# Mutating a minibinder against a Bacillaceae glutaredoxin

The target is glutaredoxin from Bacillaceae.

Target sequence: MMNQVHFYTKTSCKLCDDAKAMLDTYQLMYDFEIIEHNIEEDEQLLEKYFLTIPVIKINHKELDAAELNMATLDDFLSENLPR

Starting binder: SIVDRQLKEFKKFVKKLKKKVKEPKYKAKLEFIDSVRRKDFKKYETLKRQVKLGGAPGRSPETVLRMYEKAEETFKRSEVMAMKLLSALELIVQ

Folding the sequences together gives this model.
Amino acid sequence: MMNQVHFYTKTSCKLCDDAKAMLDTYQLMYDFEIIEHNIEEDEQLLEKYFLTIPVIKINHKELDAAELNMATLDDFLSENLPR
Amino acid sequence: SIVDRQLKEFKKFVKKLKKKVKEPKYKAKLEFIDSVRRKDFKKYETLKRQVKLGGAPGRSPETVLRMYEKAEETFKRSEVMAMKLLSALELIVQ
């Protein structure tokens, strides 16, 4: 299990909870690990992502809250994961 | 209509899978897939009605039309994705 999907989140965030459920669901179709990052634990992450969480990142590509839904997540995973 | 027929097939498939799925984690995924599709359909229906009424409070008719067109696209893609995910779930639980 080498493919890693980075998930930037915080506590008490309904949008983040929904995004995590989307990611969990897509493990039915894609082979990847979810690496969670609580931005509240890192000042640099907080500064970078506070206004855009939840953020899903594969390598250098990001999908943020403004664009995230089930369909755009599928596009993002299919374009950035092997196979 | 085509939408009505697709909705009937989707409901039938969800009902079939609910009988097969035993593990809580897969039941949660099934319920989540079903809930997202229902939410997307409801948003589409609401905006469709607002377009027919010529707008909504605090929004121009042009804005409502753009929101409706986006919601229609989202709902149509949501149907495709829901069926793909349910098919994947069916293979796993067999």

All structures and binding effects described here are computed, not measured.

## Around the target's Thr25 and Leu28

Step 1 mutates binder Lys29 to Arg, Lys84 to Glu and Ala88 to Ile. This mutant is predicted to bind less avidly than the running best, the starting design. Arg29 keeps the hydrogen bond to the backbone of target Asp24, and Glu84 still lies against target Met29. Ile88 adds a contact with Met29, but binder Ile92 loses target Leu28 and binder Arg77 loses target Ala71. The mutations are dropped.

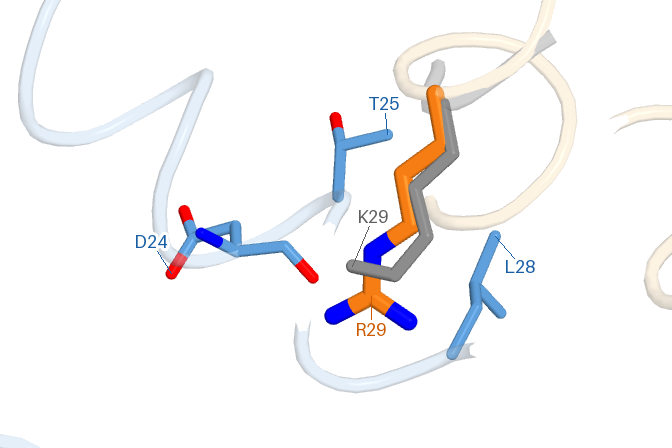
Binder Lys29 to Arg beside target Asp24, Thr25 and Leu28, with the old side chain gray, the new one orange and target residues blue. The close-ups each come from a single predicted structure, whose polar contacts are dashed; the text follows the consensus of the predictions, so the two can differ.

Step 2 changes binder Tyr26 to Leu, Phe32 to Lys and Arg77 to Trp. The predicted consequence for complex formation is a large loss. Originally, binder Tyr26 touches target Leu28, Phe32 covers target Ala21, Met22 and Met70, and Arg77 pairs with target Asp75. The mutant cannot be placed reliably. Putting a charge on a nonpolar patch is one plausible cause.

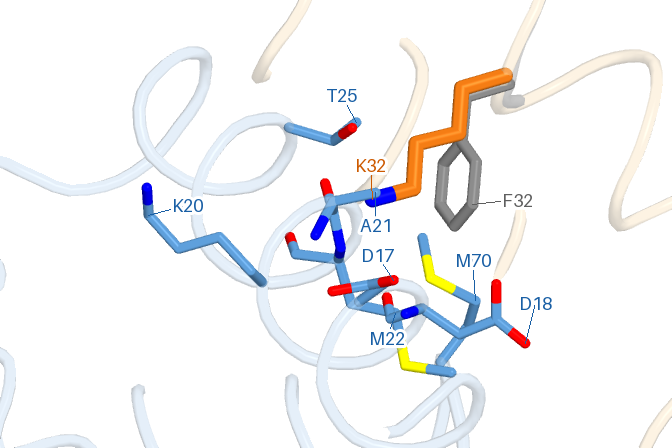
Binder Phe32 to Lys, laid onto the earlier pose, near target Ala21, Met22 and Met70.

In step 3, upon mutation of binder Leu85 to Tyr, the complex is expected to form far less readily. Leu85, on helix 3, nestles among target Thr25, Tyr26, Leu28 and Met29. With tyrosine no dependable binding arrangement emerges, suggesting that its long, rigid side chain does not fit there.

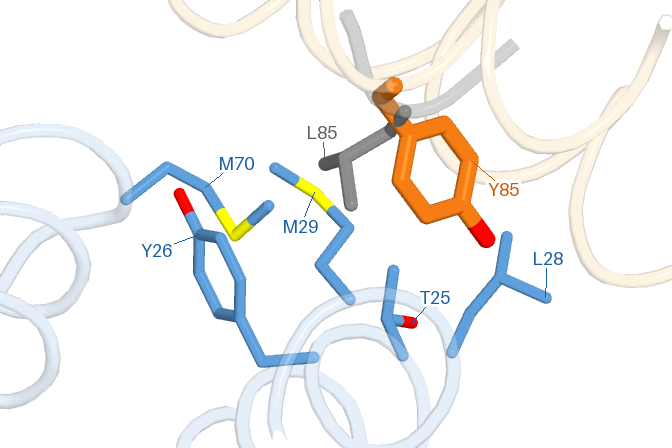
Binder Leu85 to Tyr among target Thr25, Tyr26, Leu28 and Met29.

Step 4 takes binder Leu89 to Gln, and the mutant is predicted to bind far less avidly than the running best. Leu89, one turn beyond Leu85, touches only target Leu28, yet replacing it leaves the binder's placement uncertain. A polar amide is probably a poor cover for that hydrophobic side chain.

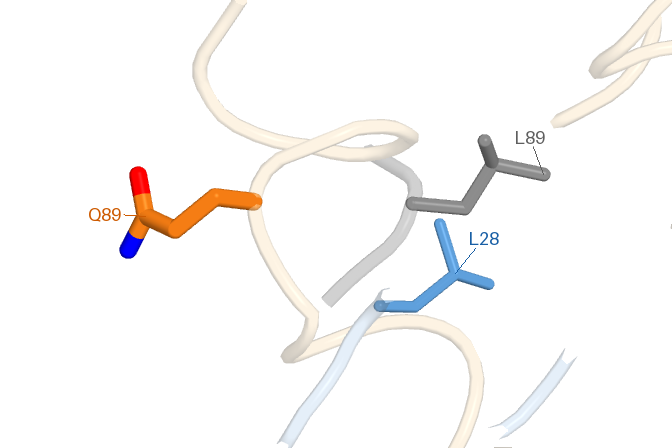
Binder Leu89 to Gln, overlaid on the earlier pose, beside target Leu28.

Step 5 mutates binder Leu85 to Phe. The computed effect on complex formation is a large loss. Leucine's seat between target Thr25 and Met29 again gives way to an unsettled complex. Phenylalanine lacks tyrosine's hydroxyl, so the shared problem is likely the ring's size or shape.

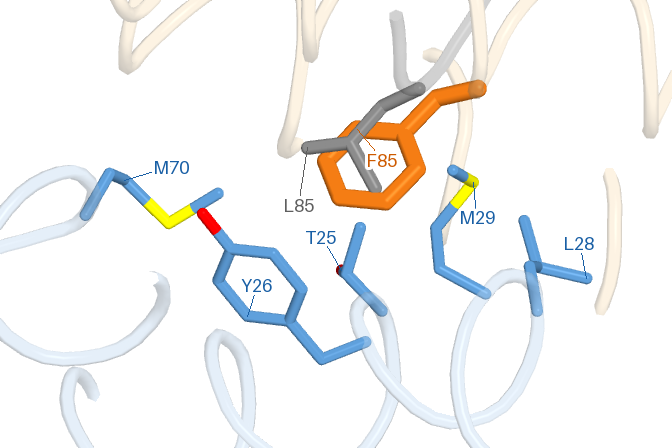
Binder Leu85 to Phe with target Thr25, Tyr26, Leu28 and Met29.

In step 6, upon mutation of binder Ala88 to Ile, the modelled complex forms less readily. Alanine touches target Leu28, and isoleucine reaches target Met29 as well, but binder Ile92 loses Leu28, as in step 1. The branched side chain may hold the end of helix 3 away from the target, so that one new contact costs another. The starting design remains the running best.

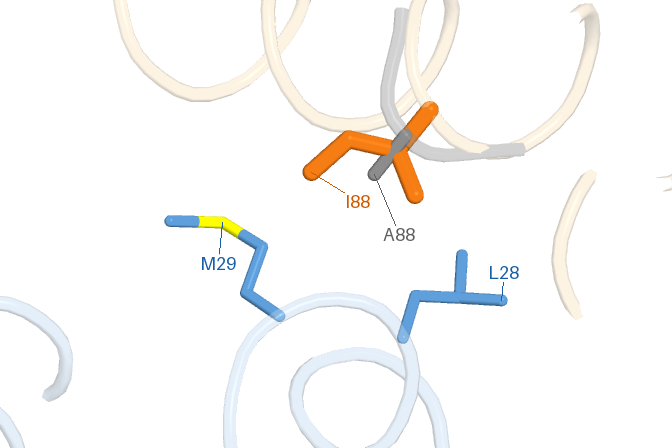
Binder Ala88 to Ile next to target Leu28 and Met29.

## Across the faces of binder helices 2 and 3

Step 7 combines binder Lys29 to Ser, Arg77 to Leu and Ile92 to Val. The mutant is expected to bind far less avidly than the running best. Ser29 retains target Thr25 but loses Leu28 and the hydrogen bond to Asp24. Leu77 gives up the salt bridge to target Asp75 and finds no lasting partner, while Val92 only grazes Leu28. All three side chains are shorter, and lost reach may add up.

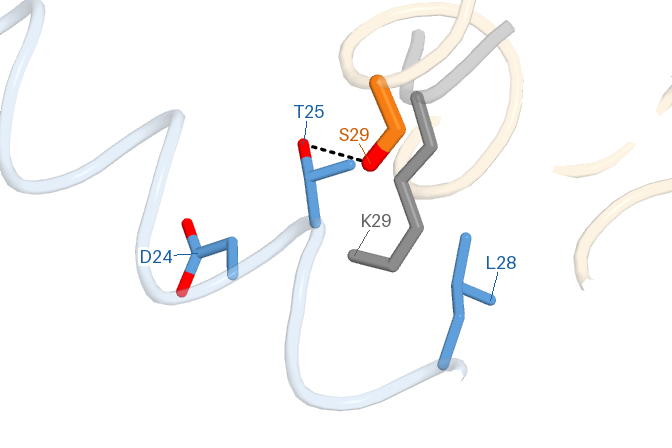
Binder Lys29 to Ser facing target Asp24, Thr25 and Leu28.

Step 8 changes binder Lys29 to Tyr, Met81 to Tyr and Ile92 to Asp. For complex formation, the prediction is a large loss. The original residues meet target Asp24, Ala71 and Leu28 respectively, among others, whereas the mutant has no trustworthy pose. Either crowding by the rings or a carboxylate beside Leu28 could be responsible.

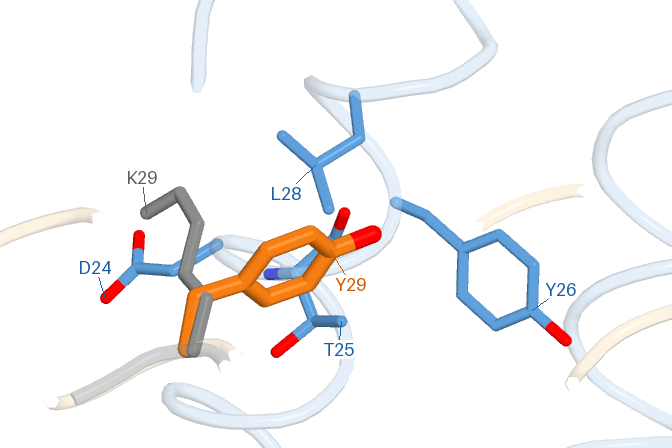
Binder Lys29 to Tyr, superimposed on the earlier pose, near target Asp24, Thr25 and Leu28.

In step 9, upon mutation of binder Phe32 to Leu, Lys84 to Trp and Leu85 to Met, the complex is predicted to form far less readily. Beforehand, Phe32 covers the patch around target Ala21, and Lys84 and Leu85 share target Met29. Afterwards the geometry is too uncertain to assign a cause, though hydrophobic character alone appears insufficient.

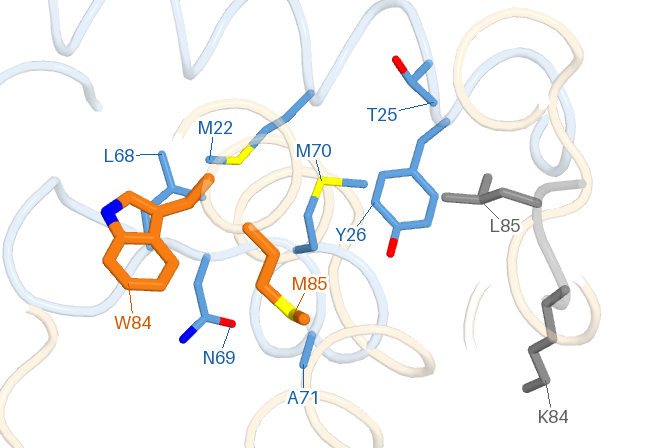
Binder Leu85 to Met and Lys84 to Trp, laid onto the earlier pose, with target Thr25, Tyr26 and Met70.

Step 10 mutates binder Lys29 to Ala, Met81 to Lys and Lys84 to Gln. This mutant is computed to bind far less avidly than the running best, and its position on the target is unresolved. Alanine cannot supply lysine's hydrogen bond to target Asp24, and Lys81 brings a charge where methionine lay against target Tyr26 and Ala71. Either may matter, as may the change beside target Met29 at binder position 84.

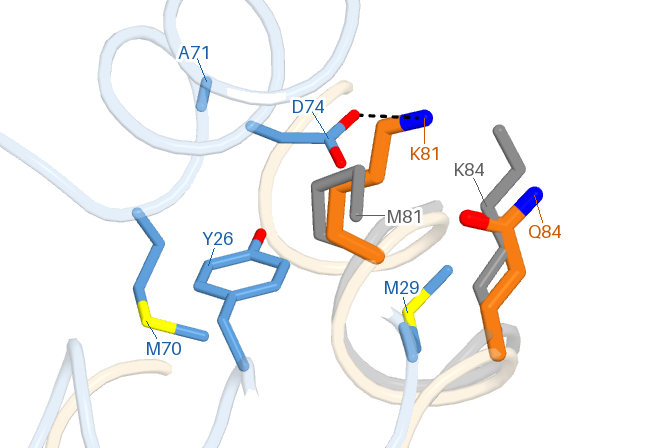
Binder Met81 to Lys and Lys84 to Gln near target Tyr26, Met29, Ala71 and Asp74.

Step 11 takes binder Phe32 to Leu, Leu85 to Ile and Ala88 to Ile. The expected consequence for complex formation is a large loss. Leu32 keeps target Ala21 but trades Met22 and Met70 for Asp24. Ile88 adds target Met29, while binder Ile85 and Ile92 both fail to reach target Leu28. New contacts, including a salt bridge from binder Lys39 to target Asp18, apparently cannot offset the disturbed packing.

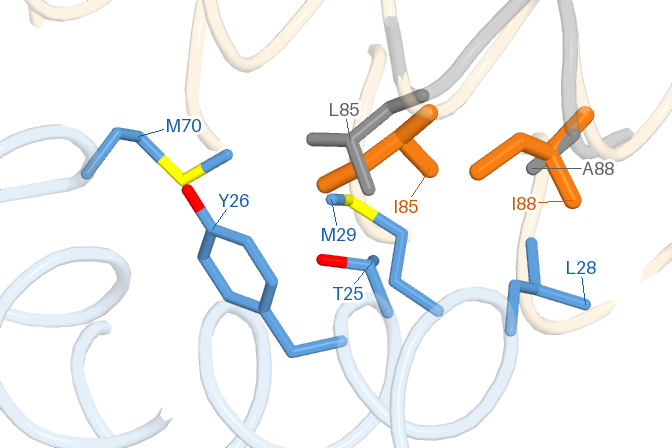
Binder Leu85 to Ile and Ala88 to Ile against target Thr25, Tyr26, Leu28 and Met29.

In step 12, upon mutation of binder Lys29 to Leu, Phe32 to Arg and Lys84 to Thr, the modelled complex forms far less readily. No convincing pose results. The mutations remove the amine that bonds to target Asp24, shorten a partner of target Met29 and, as in step 2, put a charge at the nonpolar patch. Their effects cannot be separated, and the starting design is still the running best.

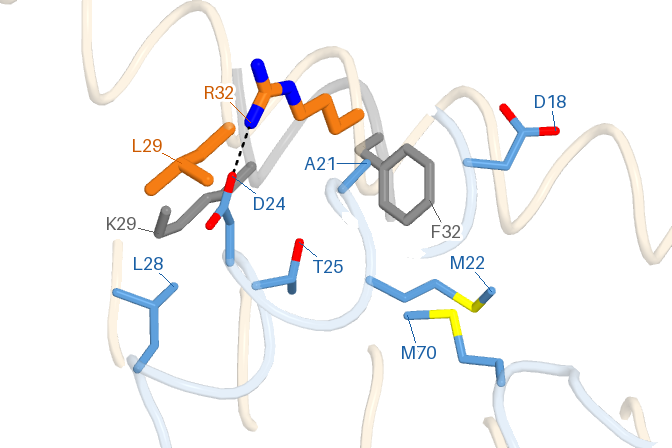
Binder Phe32 to Arg and Lys29 to Leu with target Ala21, Met22, Asp24 and Thr25.

## Around the target's Met70 and Ala21

Step 13 mutates binder Ser78 to Asn. The mutant is predicted to bind more avidly than the running best. Serine, on helix 3, has no persistent partner, whereas the longer asparagine reaches target Met70. Binder Met81 also gains Met70, and Phe32 gains target Thr25. This packing seems to outweigh the lost salt bridge between binder Arg77 and target Asp75. Asn78 is carried forward.

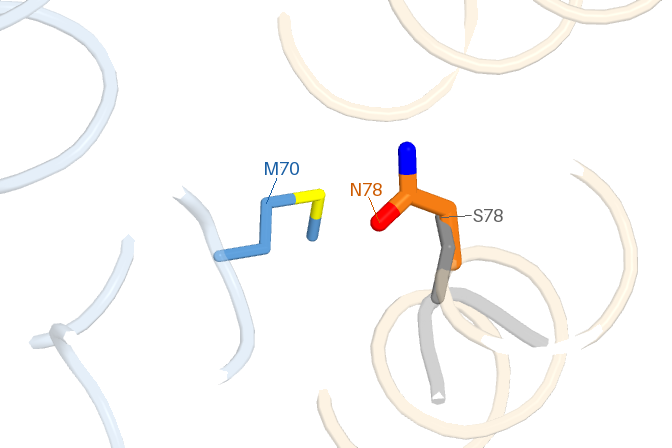
Binder Ser78 to Asn beside target Met70.

Step 14 changes binder Phe32 to Val, Asn78 back to Ser and Met81 to Ala. The computed consequence for complex formation is a gain. Val32 keeps target Ala21 and Thr25 but loses Met22. Ala81 keeps target Met70 and Asp74 but loses Tyr26 and Ala71, and Ser78 merely brushes the target.

Elsewhere, binder Lys29 and Arg77 shed some packing, but Leu85 reaches target Met70, Thr74 meets target Asn69 and Lys39 pairs with target Asp18. Smaller side chains may let the helices settle differently, though no single mutation can be credited. This becomes the running best.

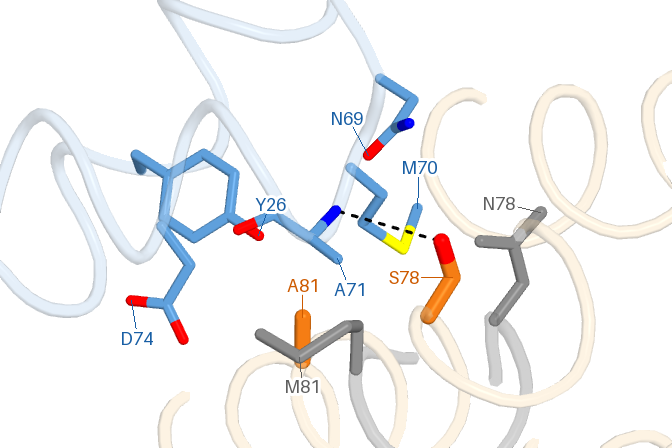
Binder Met81 to Ala and Asn78 to Ser near target Asn69, Met70, Ala71 and Asp74.

In step 15, upon mutation of binder Val32 to Gln, Thr74 to Ser and Arg77 to His, the complex is expected to form far less readily. Gln32 retains target Ala21 but loses Thr25, and Ser74 scarcely reaches target Asn69. His77 touches target Ala71 but lacks the salt bridge to Asp75, which arginine has regained in the running best. Each loss may contribute, and the mutations are dropped.

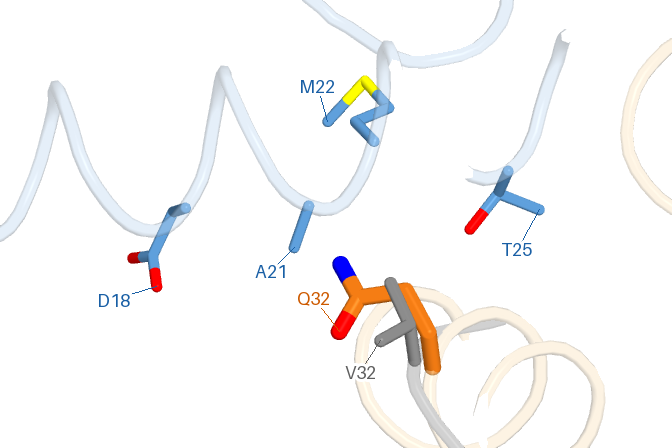
Binder Val32 to Gln facing target Ala21, Met22 and Thr25.

Step 16 combines binder Val32 to Leu, Lys39 to Met and Lys84 to Ile. This mutant is predicted to bind far less avidly than the running best, which stays unchanged. Lys39 pairs with target Asp18, despite lying near the like-charged target Lys14, and Lys84 pairs with target Asp74. Neither salt bridge is possible in the mutant, which has no reliable placement. Leucine may also fit poorly against target Ala21.

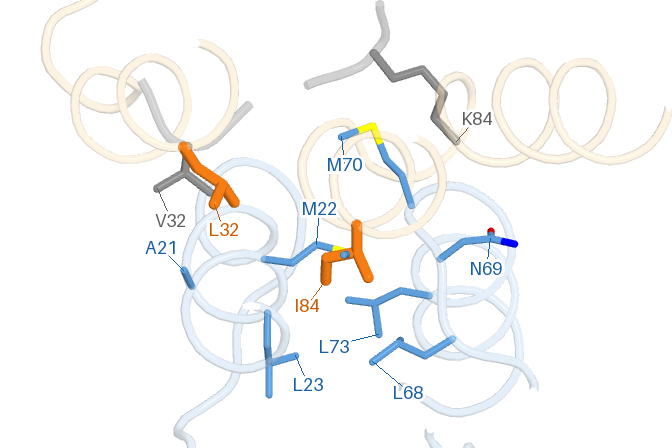
Binder Lys84 to Ile and Val32 to Leu, overlaid on the earlier pose, with target Ala21, Met22 and Met70.

Step 17 mutates binder Asp4 to Tyr, Arg37 to Ile and Ser78 to Asn. The predicted effect on complex formation is a gain. Where serine only skims the surface, Asn78 rests against target Asn69 and Met70 and hydrogen bonds to the backbone of Met70 and Ala71. These two begin a helix, where exposed backbone groups suit an amide partner.

Binder Lys29, Ala81 and Leu85 gain target Thr25, Ala71 and Leu28 respectively. Meanwhile Lys39 loses its salt bridge, Thr74 loses target Asn69 and Ala81 loses target Asp74. Binder positions 4 and 37 make no steady contact before or after, so contacts cannot explain any part they play. Asn78 is a plausible contributor, given step 13. All three mutations are kept.

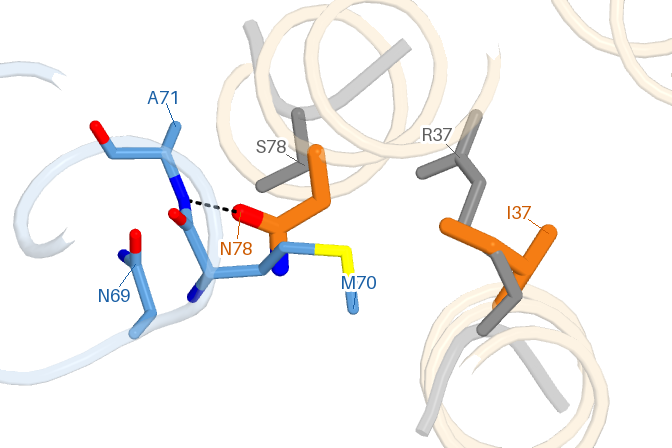
Binder Ser78 to Asn and Arg37 to Ile, with target Asn69, Met70 and Ala71.

## The whole interface

The best design overall comes from step 17 and is predicted to bind far better than the start. It carries Asp4 to Tyr, Phe32 to Val, Arg37 to Ile, Ser78 to Asn and Met81 to Ala.

Final binder: SIVYRQLKEFKKFVKKLKKKVKEPKYKAKLEVIDSVIRKDFKKYETLKRQVKLGGAPGRSPETVLRMYEKAEETFKRNEVAAMKLLSALELIVQ

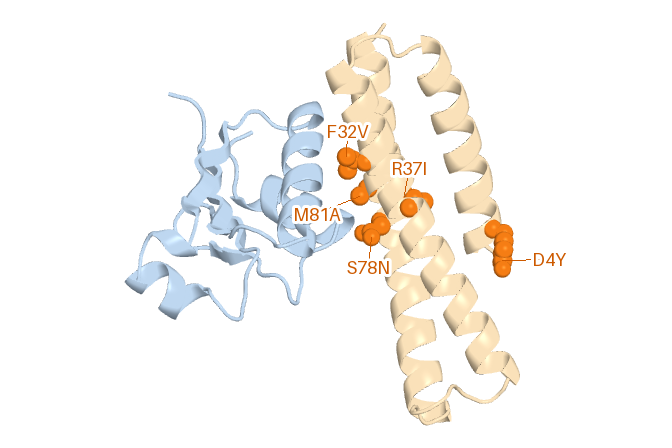
The final complex, with the target pale blue, the binder pale orange and side chains that differ from the start as orange spheres.

The predictions favor a closely fitted hydrophobic surface around target Leu28 and Met29. On the binder, that means leucine at 85 and 89 and a small alanine at 88, flanked by Tyr26 and Ile92. Single mutations argue against aromatic rings at 85, a polar amide at 89 and branched bulk at 88, and they support asparagine at 78, beside target Met70.

With less certainty, since the evidence comes from combined mutations, the predictions favor compact valine at binder position 32 together with alanine at 81. They also favor long, positively charged binder side chains at the rim: Lys29 for the backbone of target Asp24, Arg77 for target Asp75 and Lys84 for target Asp74. Combinations that put a charge at binder positions 32, 81 or 92, or leucine or glutamine at 32, are all predicted to bind much worse and are best avoided.